# Editing a minibinder against a Latilactobacillus DUF2383 protein

The binder covered a mostly helical surface of its target, a DUF2383 domain-containing protein from Latilactobacillus. Leucine, valine and phenylalanine side chains lay toward one end of this surface, and glutamates, tyrosines and a loop toward the other.

Target sequence: MPIQATTVPTTEYVIKLNRLLEKFVVFETVFDEYAQTCRNISLGKCLVNENLETLKLYFEQNLTVLRQFVAQAGSVEPPIVFEQINQELQNALADYVVATETMVDSLEGDELTVYQRIILGRSEQTVQRQRINQVLQAISKVSF

Starting binder, 64 residues: MSPKERLDKIMEEILEIKEKSPDKGKELYQDVYEKLKKKADSDNSEYRFALYELLGFYLKNFDI

The binder's third helix made most of the contacts, helped by its second helix and C-terminal loop. Nothing here was measured: all structures and binding effects were computed predictions. A script chose the edits, and each candidate was built from and compared with the incumbent, the best design up to that point.

## Candidate 1: D43I

D43I put isoleucine in place of a binder loop aspartate that grazed target L47. The candidate was predicted to bind worse than the starting design. No reliable pose emerged, so contacts could not explain the result; the loop may have preferred a small polar residue.

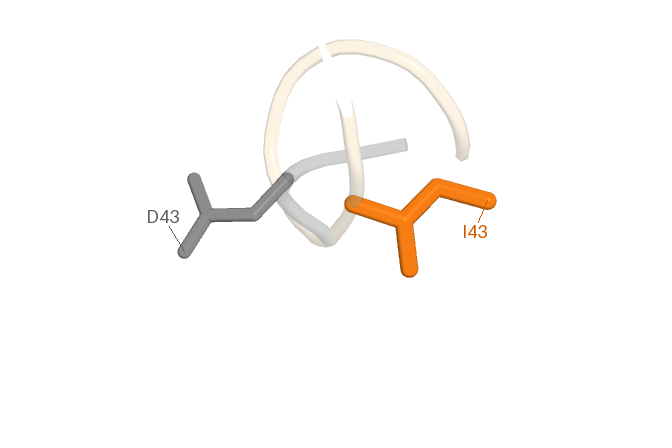
D43I is shown with the old side chain gray and the new one orange; target residues, blue in other close-ups, are too distant to appear. The close-ups each come from a single predicted structure, whose polar contacts are dashed; only those that persist from model to model count as bonds in the text.

## Candidate 2: Y33Q and L51N

Binder Y33, in the second helix, rested on target T29, and binder L51, in the third, on target E33. With both changed to amides, predicted binding was worse. The binder could not be placed with confidence. Lost hydrophobic packing was a plausible cause, but neither edit could be singled out.

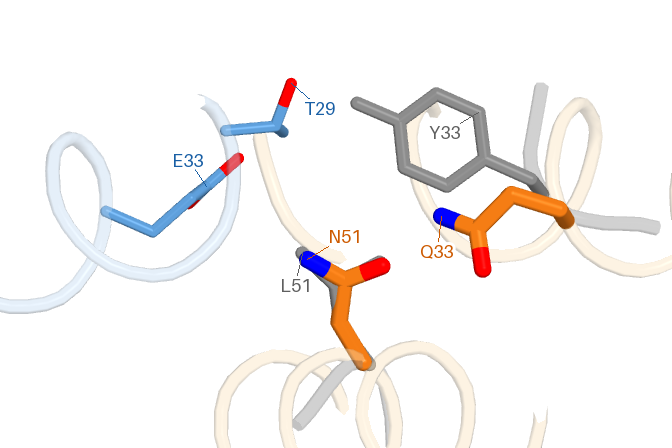
Y33Q and L51N are shown with target T29 and E33.

## Candidate 3: L51H and E53Y

These edits altered two third-helix residues: L51, which leaned on target E33, and E53, which hydrogen-bonded to target Y58. The pair was predicted to bind worse, leaving the starting design as incumbent. Disturbing either contact might have mattered, but there was no dependable pose to inspect.

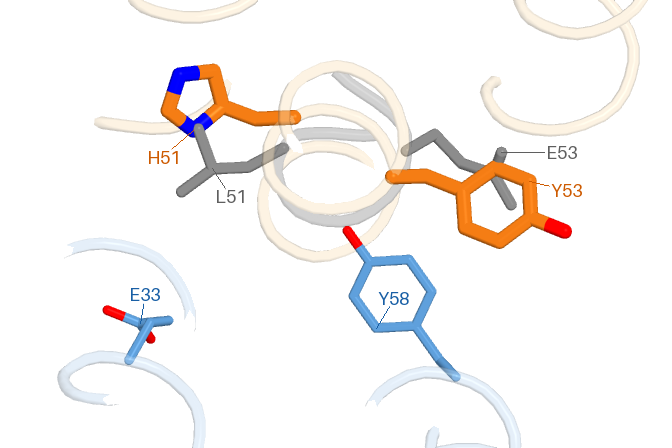
L51H and E53Y are shown with target E33 and Y58.

## Candidate 4: Y29W

Y29W enlarged an aromatic residue in the binder's second helix that only brushed target V26. This candidate was predicted to bind far better and became the incumbent. The tryptophan touched target V26 just as lightly, so direct contacts did not account for the gain. Its larger ring may have steadied the binder's own helices in an arrangement suited to the target.

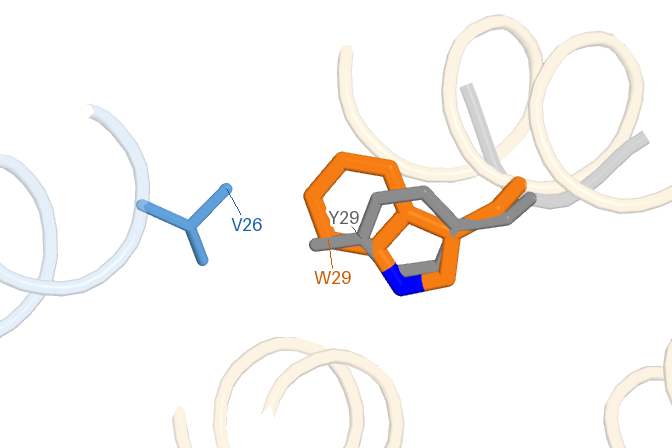
Y29W is shown beside target V26.

## Candidate 5: D43W and L59R

Binder D43 lay at the fringe near target L47. Binder L59, in the third helix, nestled against target K23, V26 and F27, with a backbone hydrogen bond to that lysine. Substituting tryptophan and arginine made predicted binding far worse, and no trustworthy pose remained. Arginine probably suited a hydrophobic patch beside a lysine poorly, though the loop edit could have contributed.

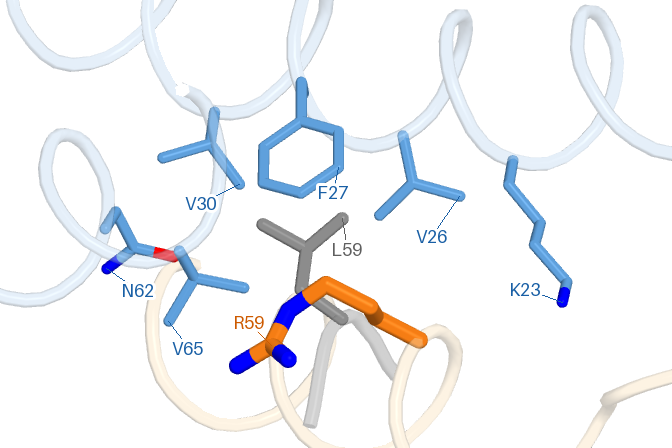
L59R is shown with target residues including K23, V26 and F27.

## Candidate 6: Y52R and G56N

In the binder's third helix, Y52 lay against target Y34 and Y58 and hydrogen-bonded to target T37, while G56 scarcely reached target N62. The candidate with arginine and asparagine there was predicted to bind better, and both edits were carried forward.

Binder R52 kept the tyrosine's partners and added salt bridges to target E33 and E50, although binder K37 lost its bridge to the former. Binder N56 hydrogen-bonded to target Y34 and N62. A cation between two carboxylates and an amide among polar neighbors both made chemical sense, so either or both could have helped.

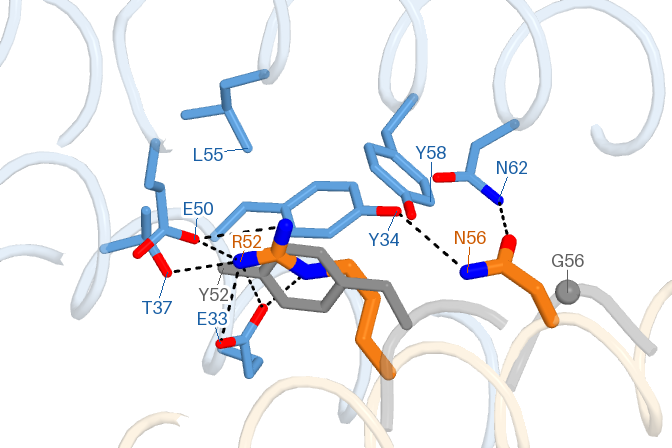
Y52R and G56N are shown with target residues including E33, Y34, E50 and N62.

## Candidate 7: W29V and I64L

W29V shrank the binder tryptophan near target V26, and I64L reshaped the terminal residue, which sat against target R19, L20, F69 and Q72. The result was predicted to bind far worse. Binder V29 had no lasting target contact, L64 exchanged target R19 for K23, and binder K26 lost its salt bridge to target E22. Given the earlier gain from tryptophan, its removal was the likelier cause.

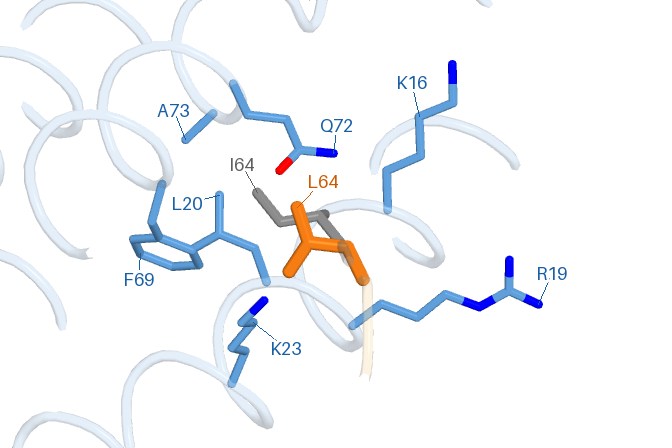
I64L is shown with target residues including R19, L20, K23, F69 and Q72.

## Candidate 8: L51Y

L51Y replaced a binder leucine that, in this incumbent, had no stable contact with the target. Predicted binding was essentially unchanged, and the edit was not kept. The tyrosine skimmed target T29 and E33; elsewhere, packing on target V26 was gained and hydrogen bonds to target Y34 and Y58 were lost. The position apparently had room for a ring but little use for one.

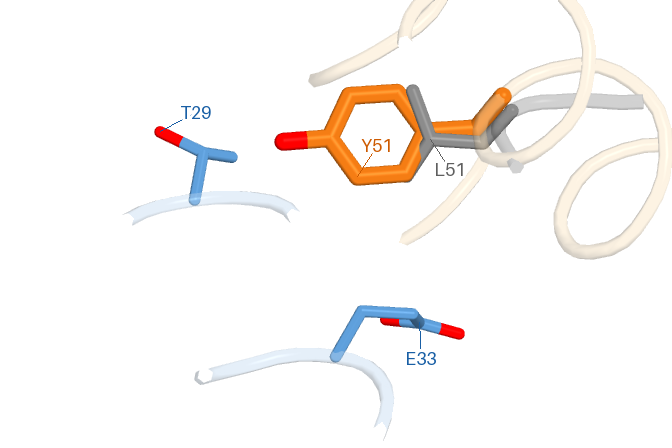
L51Y is shown with target T29 and E33.

## Candidate 9: N56L and D63H

Binder N56 hydrogen-bonded to target Y34 and N62, while D63, in the binder's terminal loop, lightly touched target K23 and Q72. With leucine and histidine in their places, the binder was predicted to bind worse. Its H63 remained peripheral, and its L56 settled against target Y58 and Q61. That packing probably failed to repay the lost hydrogen bonds, although the charge removed at position 63 might also have mattered.

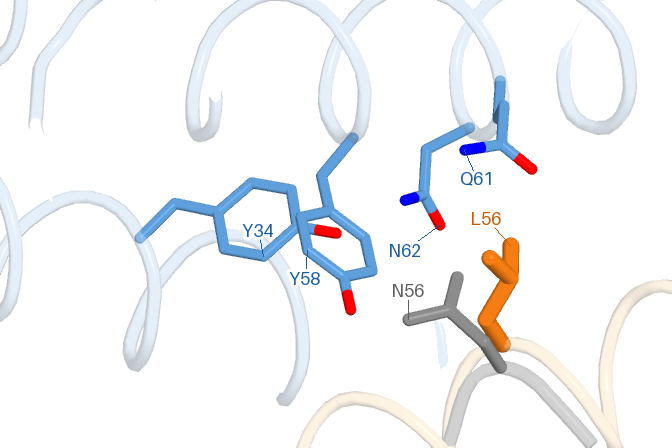
N56L is shown with target Y34, Y58, Q61 and N62.

## Candidate 10: Y58W

Y58W enlarged the binder's own Y58, a third-helix residue lying on target K23 and V26. Worse binding was predicted. The tryptophan kept both partners and reached target E22, but the backbone hydrogen bond from binder L59 to target K23 disappeared. The bulkier ring may have nudged that lysine out of position.

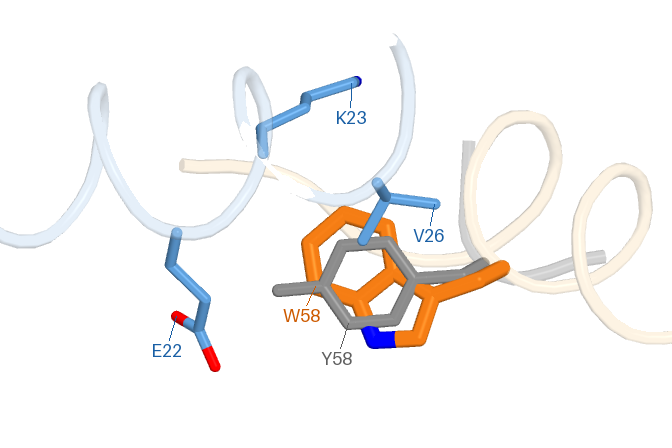
Y58W is shown with target E22, K23 and V26.

## Candidate 11: R52I and L59V

These edits shortened binder R52, which bridged target E33 and E50, and binder L59, which covered target K23, V26 and F27. Together they were predicted to make binding far worse. Isoleucine still packed into the site but lost both salt bridges and the hydrogen bond to target T37. Valine kept the backbone bond while trading packing on target K23 for V65. The missing polar contacts seemed the larger cost, though neither edit was tested alone.

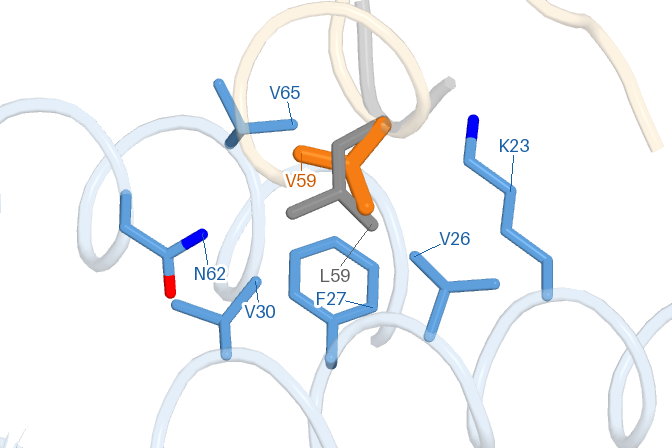
L59V is shown with target residues including K23, V26, F27 and V65.

## Candidate 12: K26S and I64K

Binder K26, in the second helix, paired with target E22 while lying near the like-charged target R19; binder I64 occupied the patch around target L20 and F69. The candidate carrying serine and lysine was predicted to bind far worse. Serine made no consistent target contact, and the new lysine only grazed target K23 and Q72. Losing a salt bridge and a hydrophobic anchor together probably loosened this end of the interface.

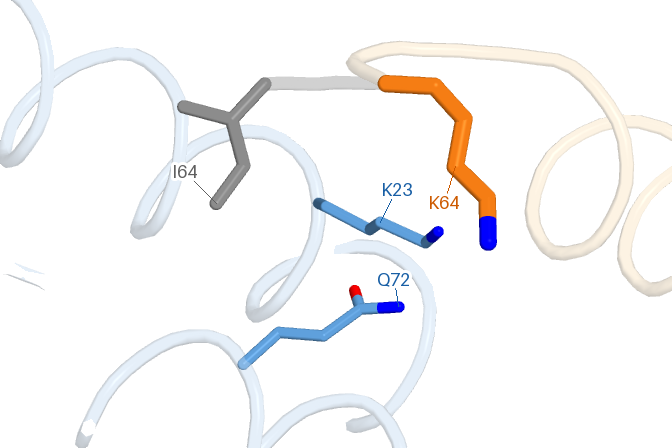
I64K is shown with target K23 and Q72, with the old binder laid onto the new pose.

## Candidate 13: D23W and F62Q

Binder D23, in the second helix, made glancing contact with target R19, and binder F62, in the terminal loop, formed a backbone hydrogen bond to target K23. Predicted binding was far worse after these edits, with no credible pose to explain why. Glutamine offers the same backbone groups, so any cost at position 62 may have involved the loop's shape.

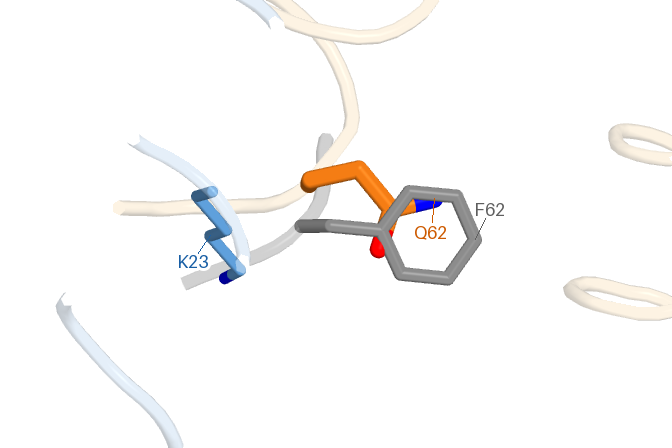
F62Q is shown beside target K23.

## Candidate 14: S42T and R52K

S42T changed a second-helix serine with no regular target partner, and R52K changed the arginine between target E33 and E50. The candidate was predicted to bind better and took over as incumbent.

Lysine retained the salt bridge to target E50 and the hydrogen bond to target T37, and lay against target E33 and Y34. Binder F49 and L51 gained packing on target L47 and E33, respectively. The slimmer cation may have let its neighbors settle closer, though an indirect effect of threonine could not be excluded.

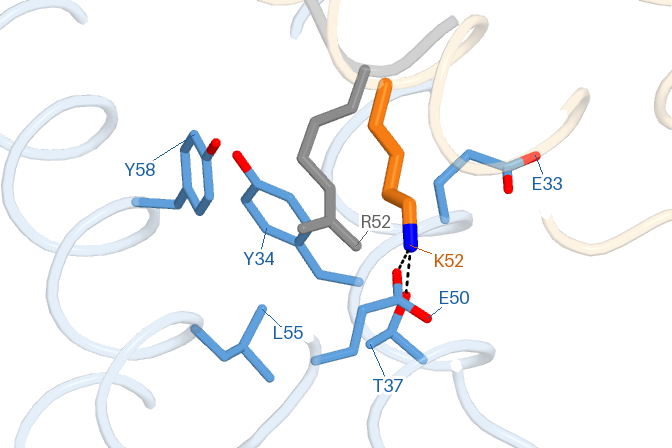
R52K is shown with target residues including E33, Y34, T37 and E50.

## Candidate 15: Y33E and L59M

Y33E replaced the binder ring on target T29, and L59M the leucine on target K23, V26 and F27. This combination was predicted to bind far worse, and its placement was uncertain. The new glutamate may have sacrificed packing near an acidic part of the target, or flexible methionine may have fitted less snugly than leucine.

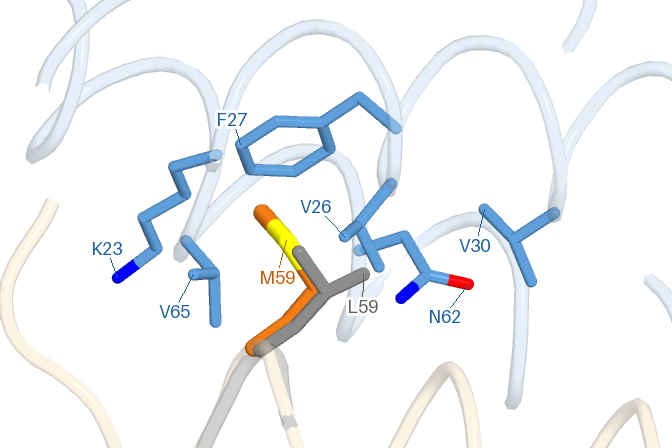
L59M is shown with target residues including K23, V26 and F27, with the variant laid onto the earlier design's pose.

## Candidate 16: K52H and Y58K

Binder K52 paired with target E50, and binder Y58 rested on target K23 and V26. Exchanging them for histidine and lysine gave far worse predicted binding. Histidine, usually neutral, packed broadly and kept the bond to target T37 but formed no salt bridge. Binder K58 held on to target V26 alone. Both the lost charge pair and a new positive charge near target K23 were plausible causes.

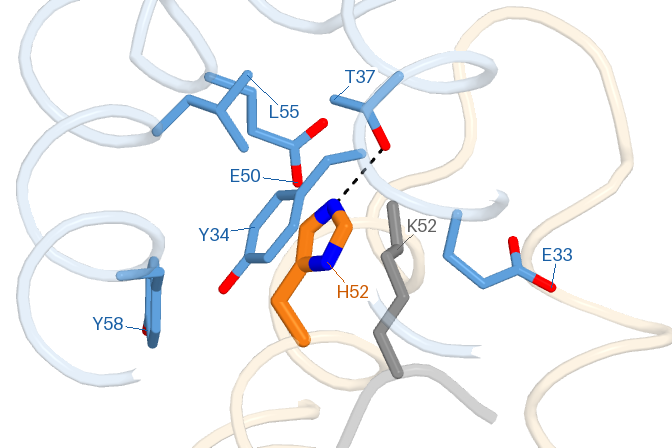
K52H is shown with target E33, Y34, T37, E50, L55 and Y58.

## Candidate 17: E53N and N56D

These edits moved a negative charge along the third helix, where binder E53 hydrogen-bonded to target Y58 and binder N56 to target Y34 and N62. The candidate was predicted to bind far worse. Binder N53 lost its hydrogen bond, whereas D56 kept both partners. The lost bond, or the cost of partly burying a carboxylate, could have been responsible.

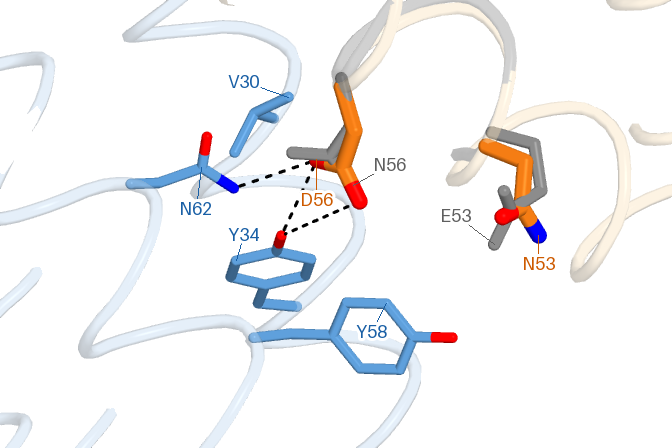
E53N and N56D are shown with target V30, Y34, Y58 and N62.

## The design with Y29W, S42T, Y52K and G56N

Candidate 14 was the best overall, with a confidently modelled interface and far better predicted binding than the start. Its lysine at position 52 had arrived by way of arginine.

Final binder: MSPKERLDKIMEEILEIKEKSPDKGKELWQDVYEKLKKKADTDNSEYRFALKELLNFYLKNFDI

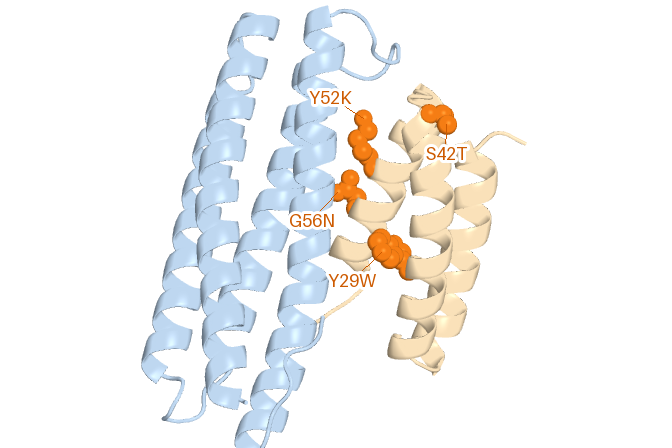
The final complex is shown with the target pale blue, the binder pale orange and side chains that differ from the start as orange spheres.

At the target's polar end, the predictions favored a long cation at binder position 52, facing target E50, and a neutral amide at 56, facing target Y34 and N62. Binder R48 and E53 supplied further polar contacts. At the hydrophobic end they favored keeping binder Y58, L59, F62 and I64, with backbone hydrogen bonds to target K23 and a salt bridge from binder K26 to target E22. Tryptophan at binder position 29 gave the only gain traceable to a single edit, despite hardly touching the target.

The predictions disfavored tryptophan at binder position 58 and isoleucine at 43. With less certainty, because the edits came in pairs, they also disfavored removing the charge at 52, replacing binder Y33, N56 or L59, and placing cations at 58, 59 or 64, where the target offered hydrophobic packing beside its own positive charges.